The starting design is an 88-residue helical minibinder that lays its second and third helices against a DUF86-containing protein from Desulfofervidus auxilii.

Target: MILKERIIKERVKELKEVIENLKEISQLSQDEFVSSYKHYWLAERGLQLAAEILFDIGNHILAGYYKISAKDYEDILDKLKEMKVISPNLRNRLLGLGGFRNILVHEYLIIDRNKIYDELKTGLIDFEDFIKETISWLKKVK

Starting design: MEKLKELVEKLVNLGKKHEKESIGFAKALISFAEEFDVNKEFERDVFHYILKEIYEKGDFSKYPPEYAKQLKEIIKELIDVLDEIEAQ

Structure prediction before any mutation:
């Protein structure tokens, strides 16, 4: 239990750091963002990494405290909601995160840079809310 | 860090020499290398990840053979240096 809590807190710290870097990029105008390979790849990888950390935290909670094995990203979110680790509203907002898994590998096309920008402008609060609800849950489960 | 800066410059110079052939992931990689802040850990980590993905999964057969060879060699050198920096 103590070791599991430390692992979760360490991953939460990592998630916060990624979010702070993404916030810096989110201050760019849409035109500035779309015109830069640097900012596009930083945002795309940063969002992918944030999602990976979020799901790793979820798996640590489910396996460590509830002895549950989840099958995929959607199952993780469903189980976290069922165990009241996250609210139903937050679970619904997080459903789209699984789509970031394979962004860099398949095509180097000018695909939907505006979609990544939209995720930066609207999605960072969802990660922040996940952190808040996870910390609140950690206090209750002790 | 000095070795990293040298290799980044080498990559950018290779891209300038082969400007017409630098399409697809080569163009994106060279553009990133020209712009990123080598002193920021987050940007180095993203660069490191991209280099590994390209080295392992990239299709180099669409580039002229000598350019592809030199590009792949520089990418490997960059990965090795970045591995060393992270281990410290």
């Amino acid at each position: 239990m103590i070791l599991k809590e430390r692992i979760i807190k360490e991953r939460v710290k990592e998630l916060k750091e990624v979010i702070e870097n993404l916030k810096e990029i989110s201050q760019l105008s849409q035109d500035e963002f779309v015109s830069s390979y640097k900012h596009y790849w930083l945002a795309e990888r940063g969002l992918q990494l944030a999602a990976e950390i979020l799901f790793d935290i979820g798996n640590h909670i489910l396996a460590g405290y509830y002895k549950i094995s989840a099958k995929d990203y959607e199952d993780i979110l469903d189980k976290l909601k069922e165990m009241k680790v996250i609210s139903p509203n937050l679970r619904n907002r997080l459903l789209g995160l699984g789509g970031f898994r394979n962004i860099l590998v398949h095509e180097y096309l000018i695909i939907d840079r505006n979609k990544i920008y939209d995720e930066l402008k609207t999605g960072l609060i969802d990660f922040e809310d996940f952190i808040k609800e996870t910390i609140s849950w950690l206090k209750k489960v002790k | 860090m000095e070795k990293l800066k040298e290799l980044v410059e080498k990559l950018v110079n290779l891209g300038k020499k082969h400007e017409k052939e630098s399409i697809g992931f080569a163009k994106a990689l060279i553009s990133f290398a020209e712009e990123f802040d080598v002193n920021k850990e987050f940007e180095r980590d993203v660069f490191h990840y991209i280099l590994k993905e390209i080295y392992e999964k990239g299709d180099f057969s669409k580039y002229p053979p000598e350019y592809a060879k030199q590009l792949k060699e520089i990418i490997k050198e960059l990965i090795d240096v970045l591995d060393e920096i992270e281990a410290q």

The binder's A28, F32, F42, V46 and I50 cover a patch around target Y37, W41 and L42, while its E35 and E43 flank target K38. Below, residues are the binder's unless marked as the target's. All structures and binding effects are computed and would need experimental confirmation.

## Round 1: G24A/A28G/Y49L

G24 grazes target Y108, A28 meets target Y37 and W41, and Y49 lies against target R45 and L104. Is this variant an improvement?

No, it is predicted to be on par, so the start remains the working design. A24 reaches target E107, L49 meets target L49, and E53 gains a salt bridge to target R45. These gains may offset G28's fainter contact and E35's lost hydrogen bond to target S36.

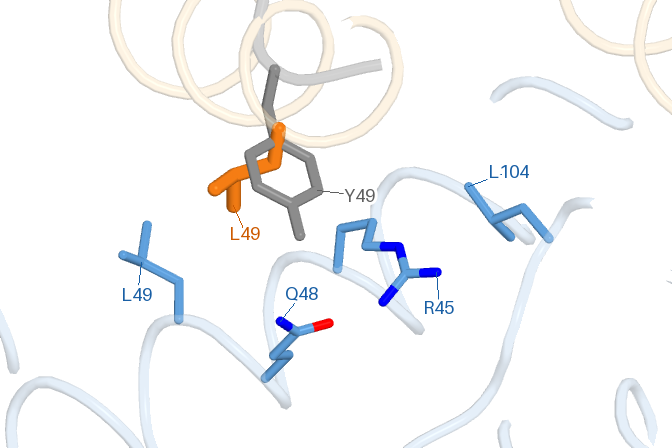
Y49L beside target R45, Q48, L49 and L104, with the old side chain gray, the new one orange and target residues blue. Here and below, any dashes link polar atoms that lie close in one sampled model; only those that persist from model to model count as bonds in the text.

## Round 2: F36L/V81I

F36, in a loop, rests against target K38; V81, in helix 4, has no lasting target contact. Tighter or looser binding?

Tighter, by prediction, and both edits are kept. L36 only brushes target K38, but E35's backbone now hydrogen-bonds to that lysine. The smaller side chain may let the loop settle, though I81 could also contribute indirectly.

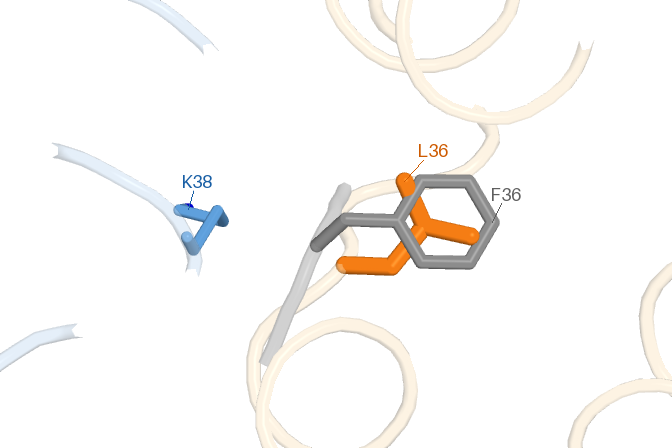
F36L beside target K38.

## Round 3: L29K/V46T

L29 touches target W41, and V46 sits against target L42 and R45. Do these edits disrupt association?

Yes, modelled association suffers badly. Both replacements keep the same partners, so contacts alone do not explain it. A charge and a hydroxyl may be costly to bury in this nonpolar patch.

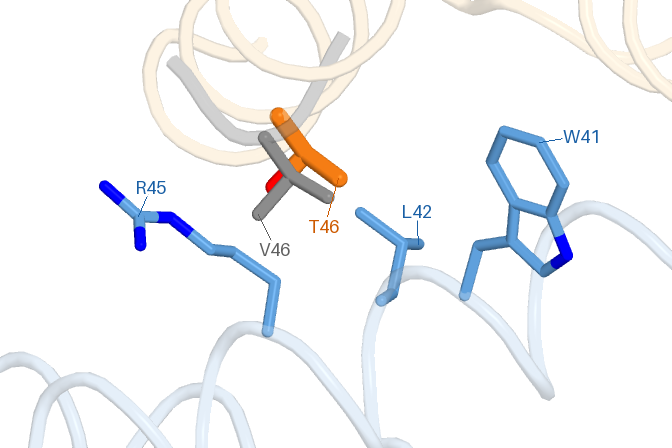
V46T beside target W41, L42 and R45.

## Round 4: F32G/F42I

F32 spans target K38, W41 and L42, while F42 covers target N21, L42 and G46. How does this variant fare?

It is predicted to fare far worse. G32 and I42 only skim the surface, and A28 loses target W41. E35 adds hydrogen bonds, but these apparently cannot replace the area buried by the rings.

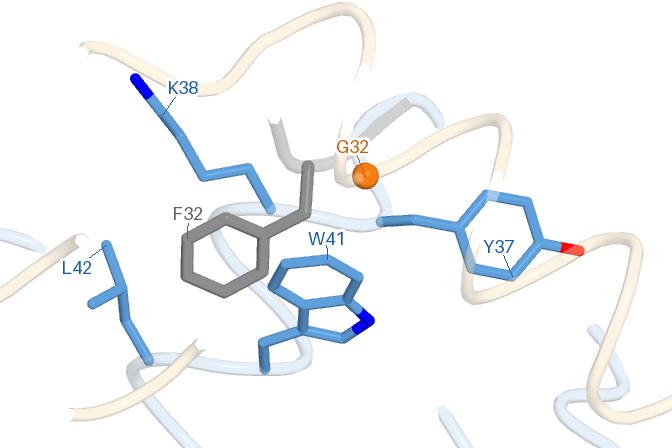
F32G beside target Y37, K38, W41 and L42.

## Round 5: K27E/E35R/E43A

K27 grazes target Y37, E35 hydrogen-bonds to target S36 and K38, and E43 forms a salt bridge with that lysine. Will binding strengthen or weaken?

It is predicted to weaken sharply, with no reliable placement for the binder. Removing both acids around target K38 and adding a positive charge there is a plausible cause.

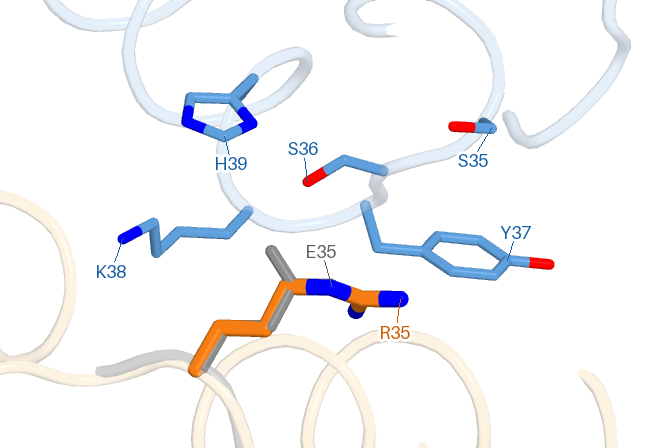
E35R, overlaid on the working design's pose, near target S36, Y37, K38 and H39.

## Round 6: F42H/E43D

F42 lies over target N21, L42 and G46; E43 touches target L42 and pairs with target K38. Do these edits make the binder less effective?

Yes, far less in the prediction, and its position becomes uncertain. Histidine is more polar than phenylalanine, and aspartate keeps the charge but shortens the reach. Either could be responsible.

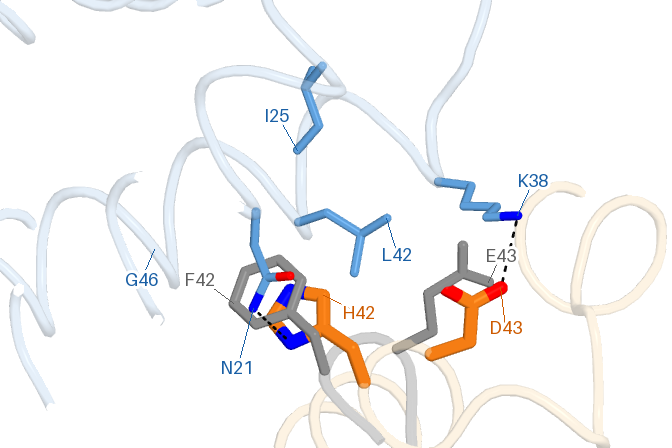
F42H/E43D near target N21, K38, L42 and G46.

## Round 7: E35R/L36K/E43T/I50L

E35 and E43 bond with target K38, L36 brushes it, and I50 contacts target W41. Does this variant improve on the working design?

No, it is a large predicted step backward, without a dependable binding arrangement. R35 and K36 probably repel target K38, while T43 cannot form the salt bridge. The effect of I50L cannot be separated out.

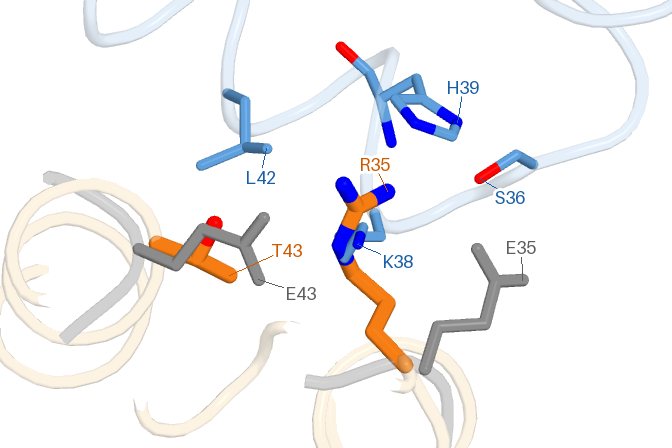
E35R and E43T, overlaid on the working design's pose, near target S36, K38, H39 and L42.

## Round 8: S31I/F32L/I50N

S31 meets target Y37, F32 bridges target K38, W41 and L42, and I50 touches target W41. Is binding tighter or looser?

Much looser, as computed. I31 and N50 keep their partners, but L32 retains only target W41. E35 loses its bond to target S36, and E43 fits less closely against target K38. Leucine seems unable to fill the ring's space, and burying polar N50 may add a penalty.

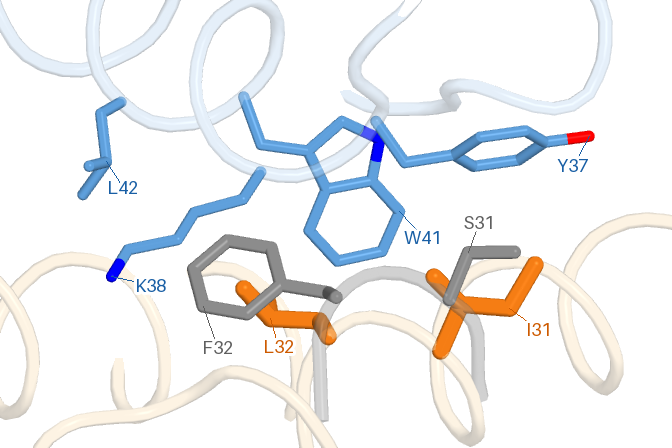
F32L and S31I beside target Y37, K38, W41 and L42.

## Round 9: F25Q/S31G/I50V/Q70E

F25 now only grazes target W41, S31 meets target Y37, I50 contacts target W41, and Q70 has no stable target partner. Is association disrupted?

No, it is predicted to be promoted, and all four edits carry forward. Q25 hydrogen-bonds to the backbone of target V105, and E35 to that of target Y37 and K38. V50 still touches target W41, though G31 eases off target Y37 and F32 loses target L42. The added hydrogen bonds may explain the gain.

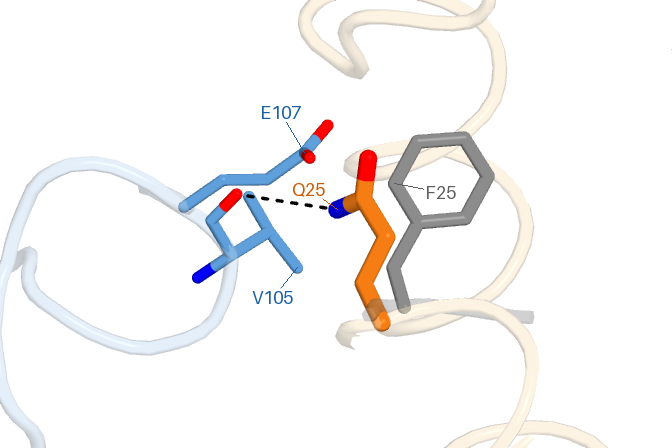
F25Q beside target V105 and E107.

## Round 10: A28V/E53L/G58N

A28 sits against target Y37 and W41, E53 touches target V105, and G58 lies in a loop without persistent target contact. How does this variant compare?

About equally, by prediction, so the working design stands. V28 adds target I110, L53 switches to target W41, and N58 finds no partner. Extra nonpolar contact does not necessarily bring a gain.

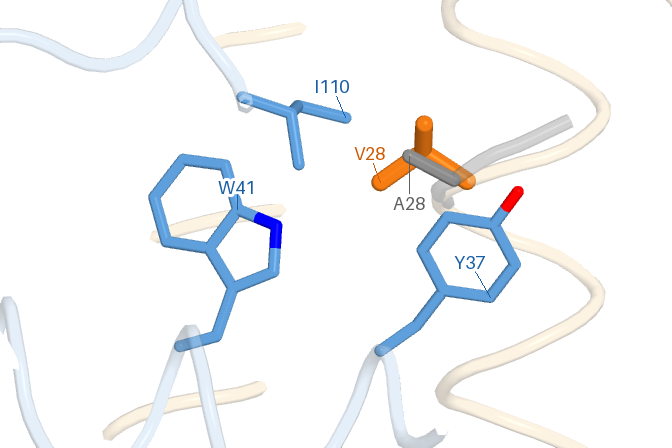
A28V beside target Y37, W41 and I110.

## Round 11: F32Q/E53D/K57R

F32 rests on target K38 and W41, E53 meets target V105, and K57 skims target H106. Should binding strengthen or weaken?

It is predicted to weaken greatly. The binder shifts, D53 hydrogen-bonds to target Y108, R57 brushes that tyrosine, and A28 loses target W41. Q32 keeps the ring's partners, but its polar amide probably suits them poorly.

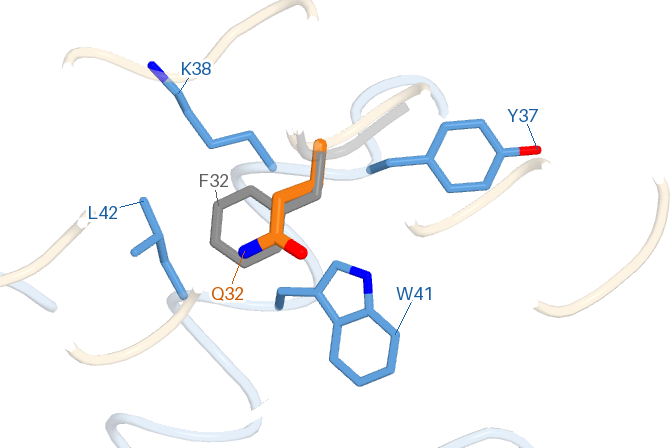
F32Q beside target Y37, K38, W41 and L42.

## Round 12: S22T/A28M/E53K

S22, in a loop, makes no regular target contact; A28 touches target Y37 and W41, and E53 touches target V105. Does the binder become less effective?

No, it is predicted to be more effective, and all three edits are adopted. In a shifted pose, M28 adds target Y40 and a backbone hydrogen bond to target W41. K53 meets target Y108 and K27 settles against target Y37, while T22 remains unengaged. Methionine's flexible reach among the aromatic rings may help, though it is not tested alone.

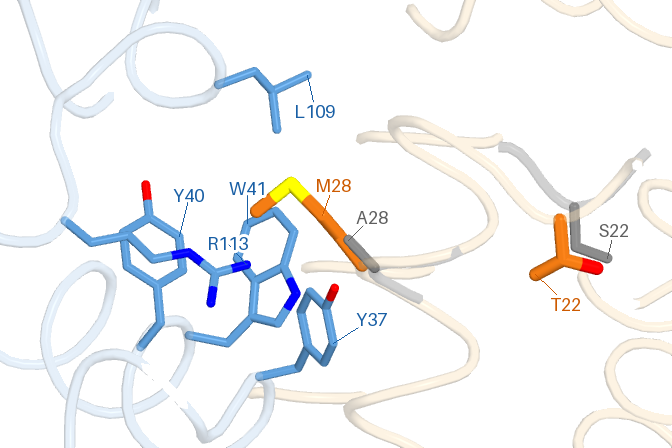
A28M and S22T, with target Y37, Y40, W41, L109 and R113.

## Round 13: F42D/E43Q/Y49H

F42 covers target N21 and L42, and E43 pairs with target K38. Y49 lies along target R45 and hydrogen-bonds to target Q48. Is this an improvement?

No, the prediction is a major setback. D42 disengages, Q43 touches target K38 without a salt bridge, and H49 loses the bond to target Q48. K53 gains a salt bridge to target E44, apparently too little compensation.

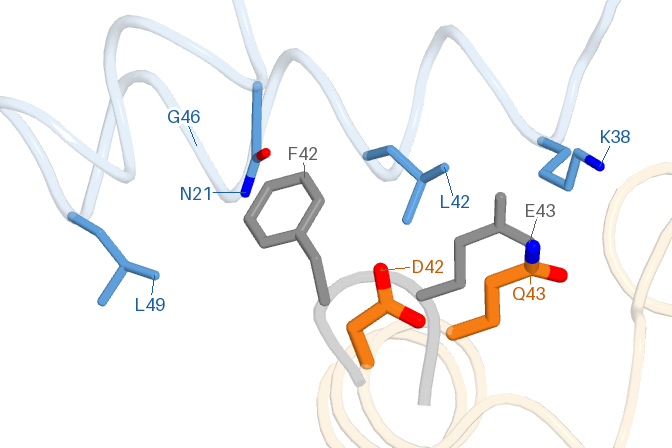
E43Q and F42D near target N21, K38, L42 and G46.

## Round 14: F32N/E35R/L36Y/Y49F

F32 spans target K38, W41 and L42; E35 bonds to target S36, Y37 and K38; L36 grazes target K38; and Y49 meets target R45 and Q48. Tighter or looser?

Far looser in the model, with no trustworthy docking position. Likely causes include the missing ring at 32, a positive charge beside target K38, and loss of the hydroxyl at 49.

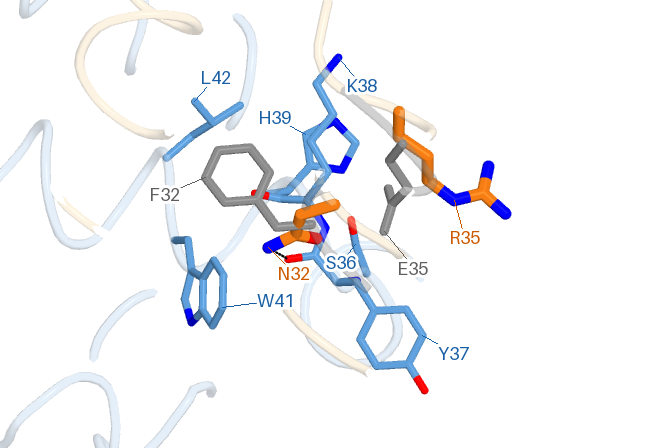
F32N and E35R near target S36, Y37, K38, W41 and L42.

## Round 15: L29V/E35P/L36V

L29 lightly touches target W41, E35 hydrogen-bonds along target S36 to K38, and L36 brushes target K38. Do these edits disturb association?

Yes, severely, according to the prediction. V29 loses contact, V36 still skims target K38, and M28 loses target Y40 and its bond to target W41. P35 keeps the backbone bond to target K38 but none of the side-chain bonds, suggesting that the carboxylate matters. Proline may also distort the helix end.

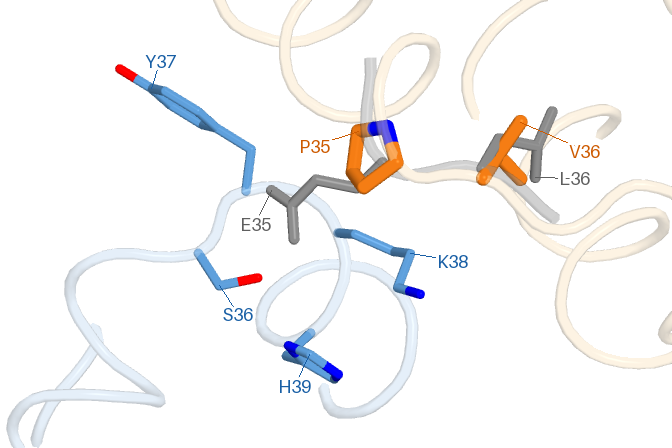
E35P and L36V beside target S36, Y37, K38 and H39.

## Round 16: F32S/F42S/V46K

F32, F42 and V46 surround target L42, with F32 and V46 also touching target W41 and V46 meeting target R45. How does this variant do?

Far worse, by prediction, with no convincing placement. The serines probably leave the nonpolar patch uncovered, and K46 would bring positive charge near target R45.

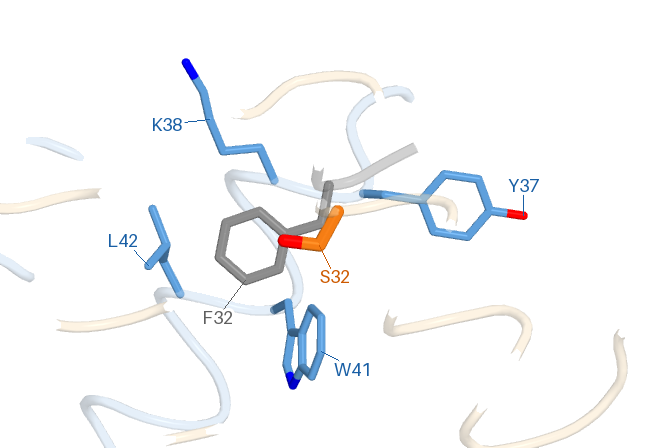
F32S near target Y37, K38, W41 and L42.

## Round 17: K27D/M28L/G31V/E35N

K27 and, faintly, G31 touch target Y37. M28 lies among target Y37, Y40 and W41, and E35 bonds along target S36 to K38. Does binding strengthen or weaken?

It is predicted to weaken markedly, leaving the pose unresolved. N35 lacks glutamate's charge and reach, and the other edits may upset the fit around target Y37.

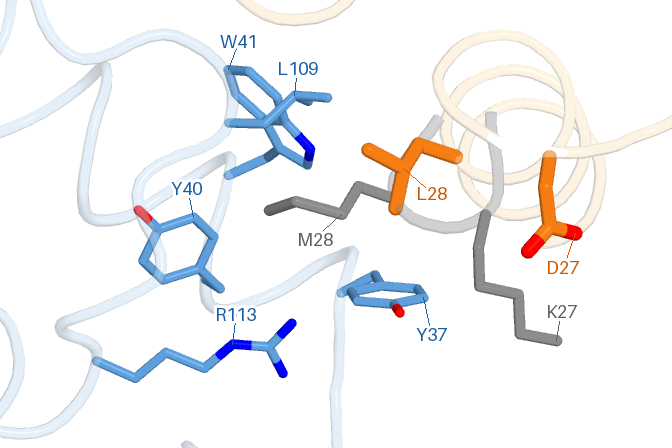
M28L and K27D near target Y37, Y40 and W41.

## What the target wants

The best design comes from round 12 and carries S22T/F25Q/A28M/S31G/F36L/I50V/E53K/Q70E/V81I. It is predicted to bind far better than the start, with a confidently modelled interface.

Final design: MEKLKELVEKLVNLGKKHEKETIGQAKMLIGFAEELDVNKEFERDVFHYVLKKIYEKGDFSKYPPEYAKELKEIIKELIDILDEIEAQ

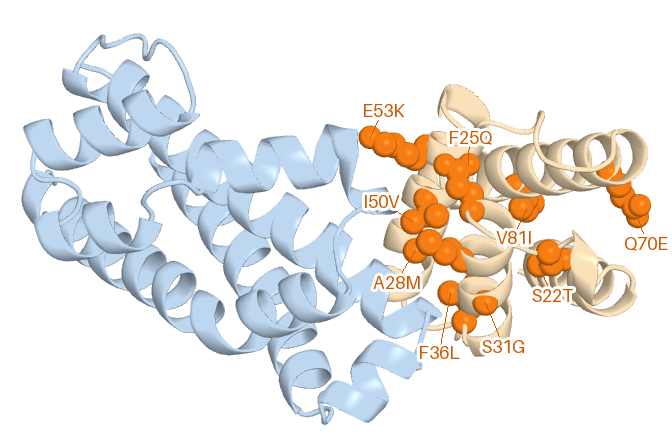
The whole final complex, with the target pale blue, the binder pale orange and side chains changed from the start as orange spheres.

Because edits come in groups, individual preferences are inferences. The predictions favor a nonpolar center over target W41 and L42, with phenylalanines at 32 and 42, valine at 46 and a compact hydrophobic residue at 50. Position 28 tolerates several sizes, and methionine there extends the contact to target Y40.

Around that center, they favor glutamates at 35 and 43, the first for hydrogen bonds along target S36 to K38 and the second for a salt bridge to that lysine. The rim appears more forgiving: Q25 ends up against target L109, Y49 against target R45 and Q48, and K53 against target Y108.

The predictions argue against shrinking either phenylalanine, putting polar groups into the center, replacing either glutamate, or adding positive charge beside target K38.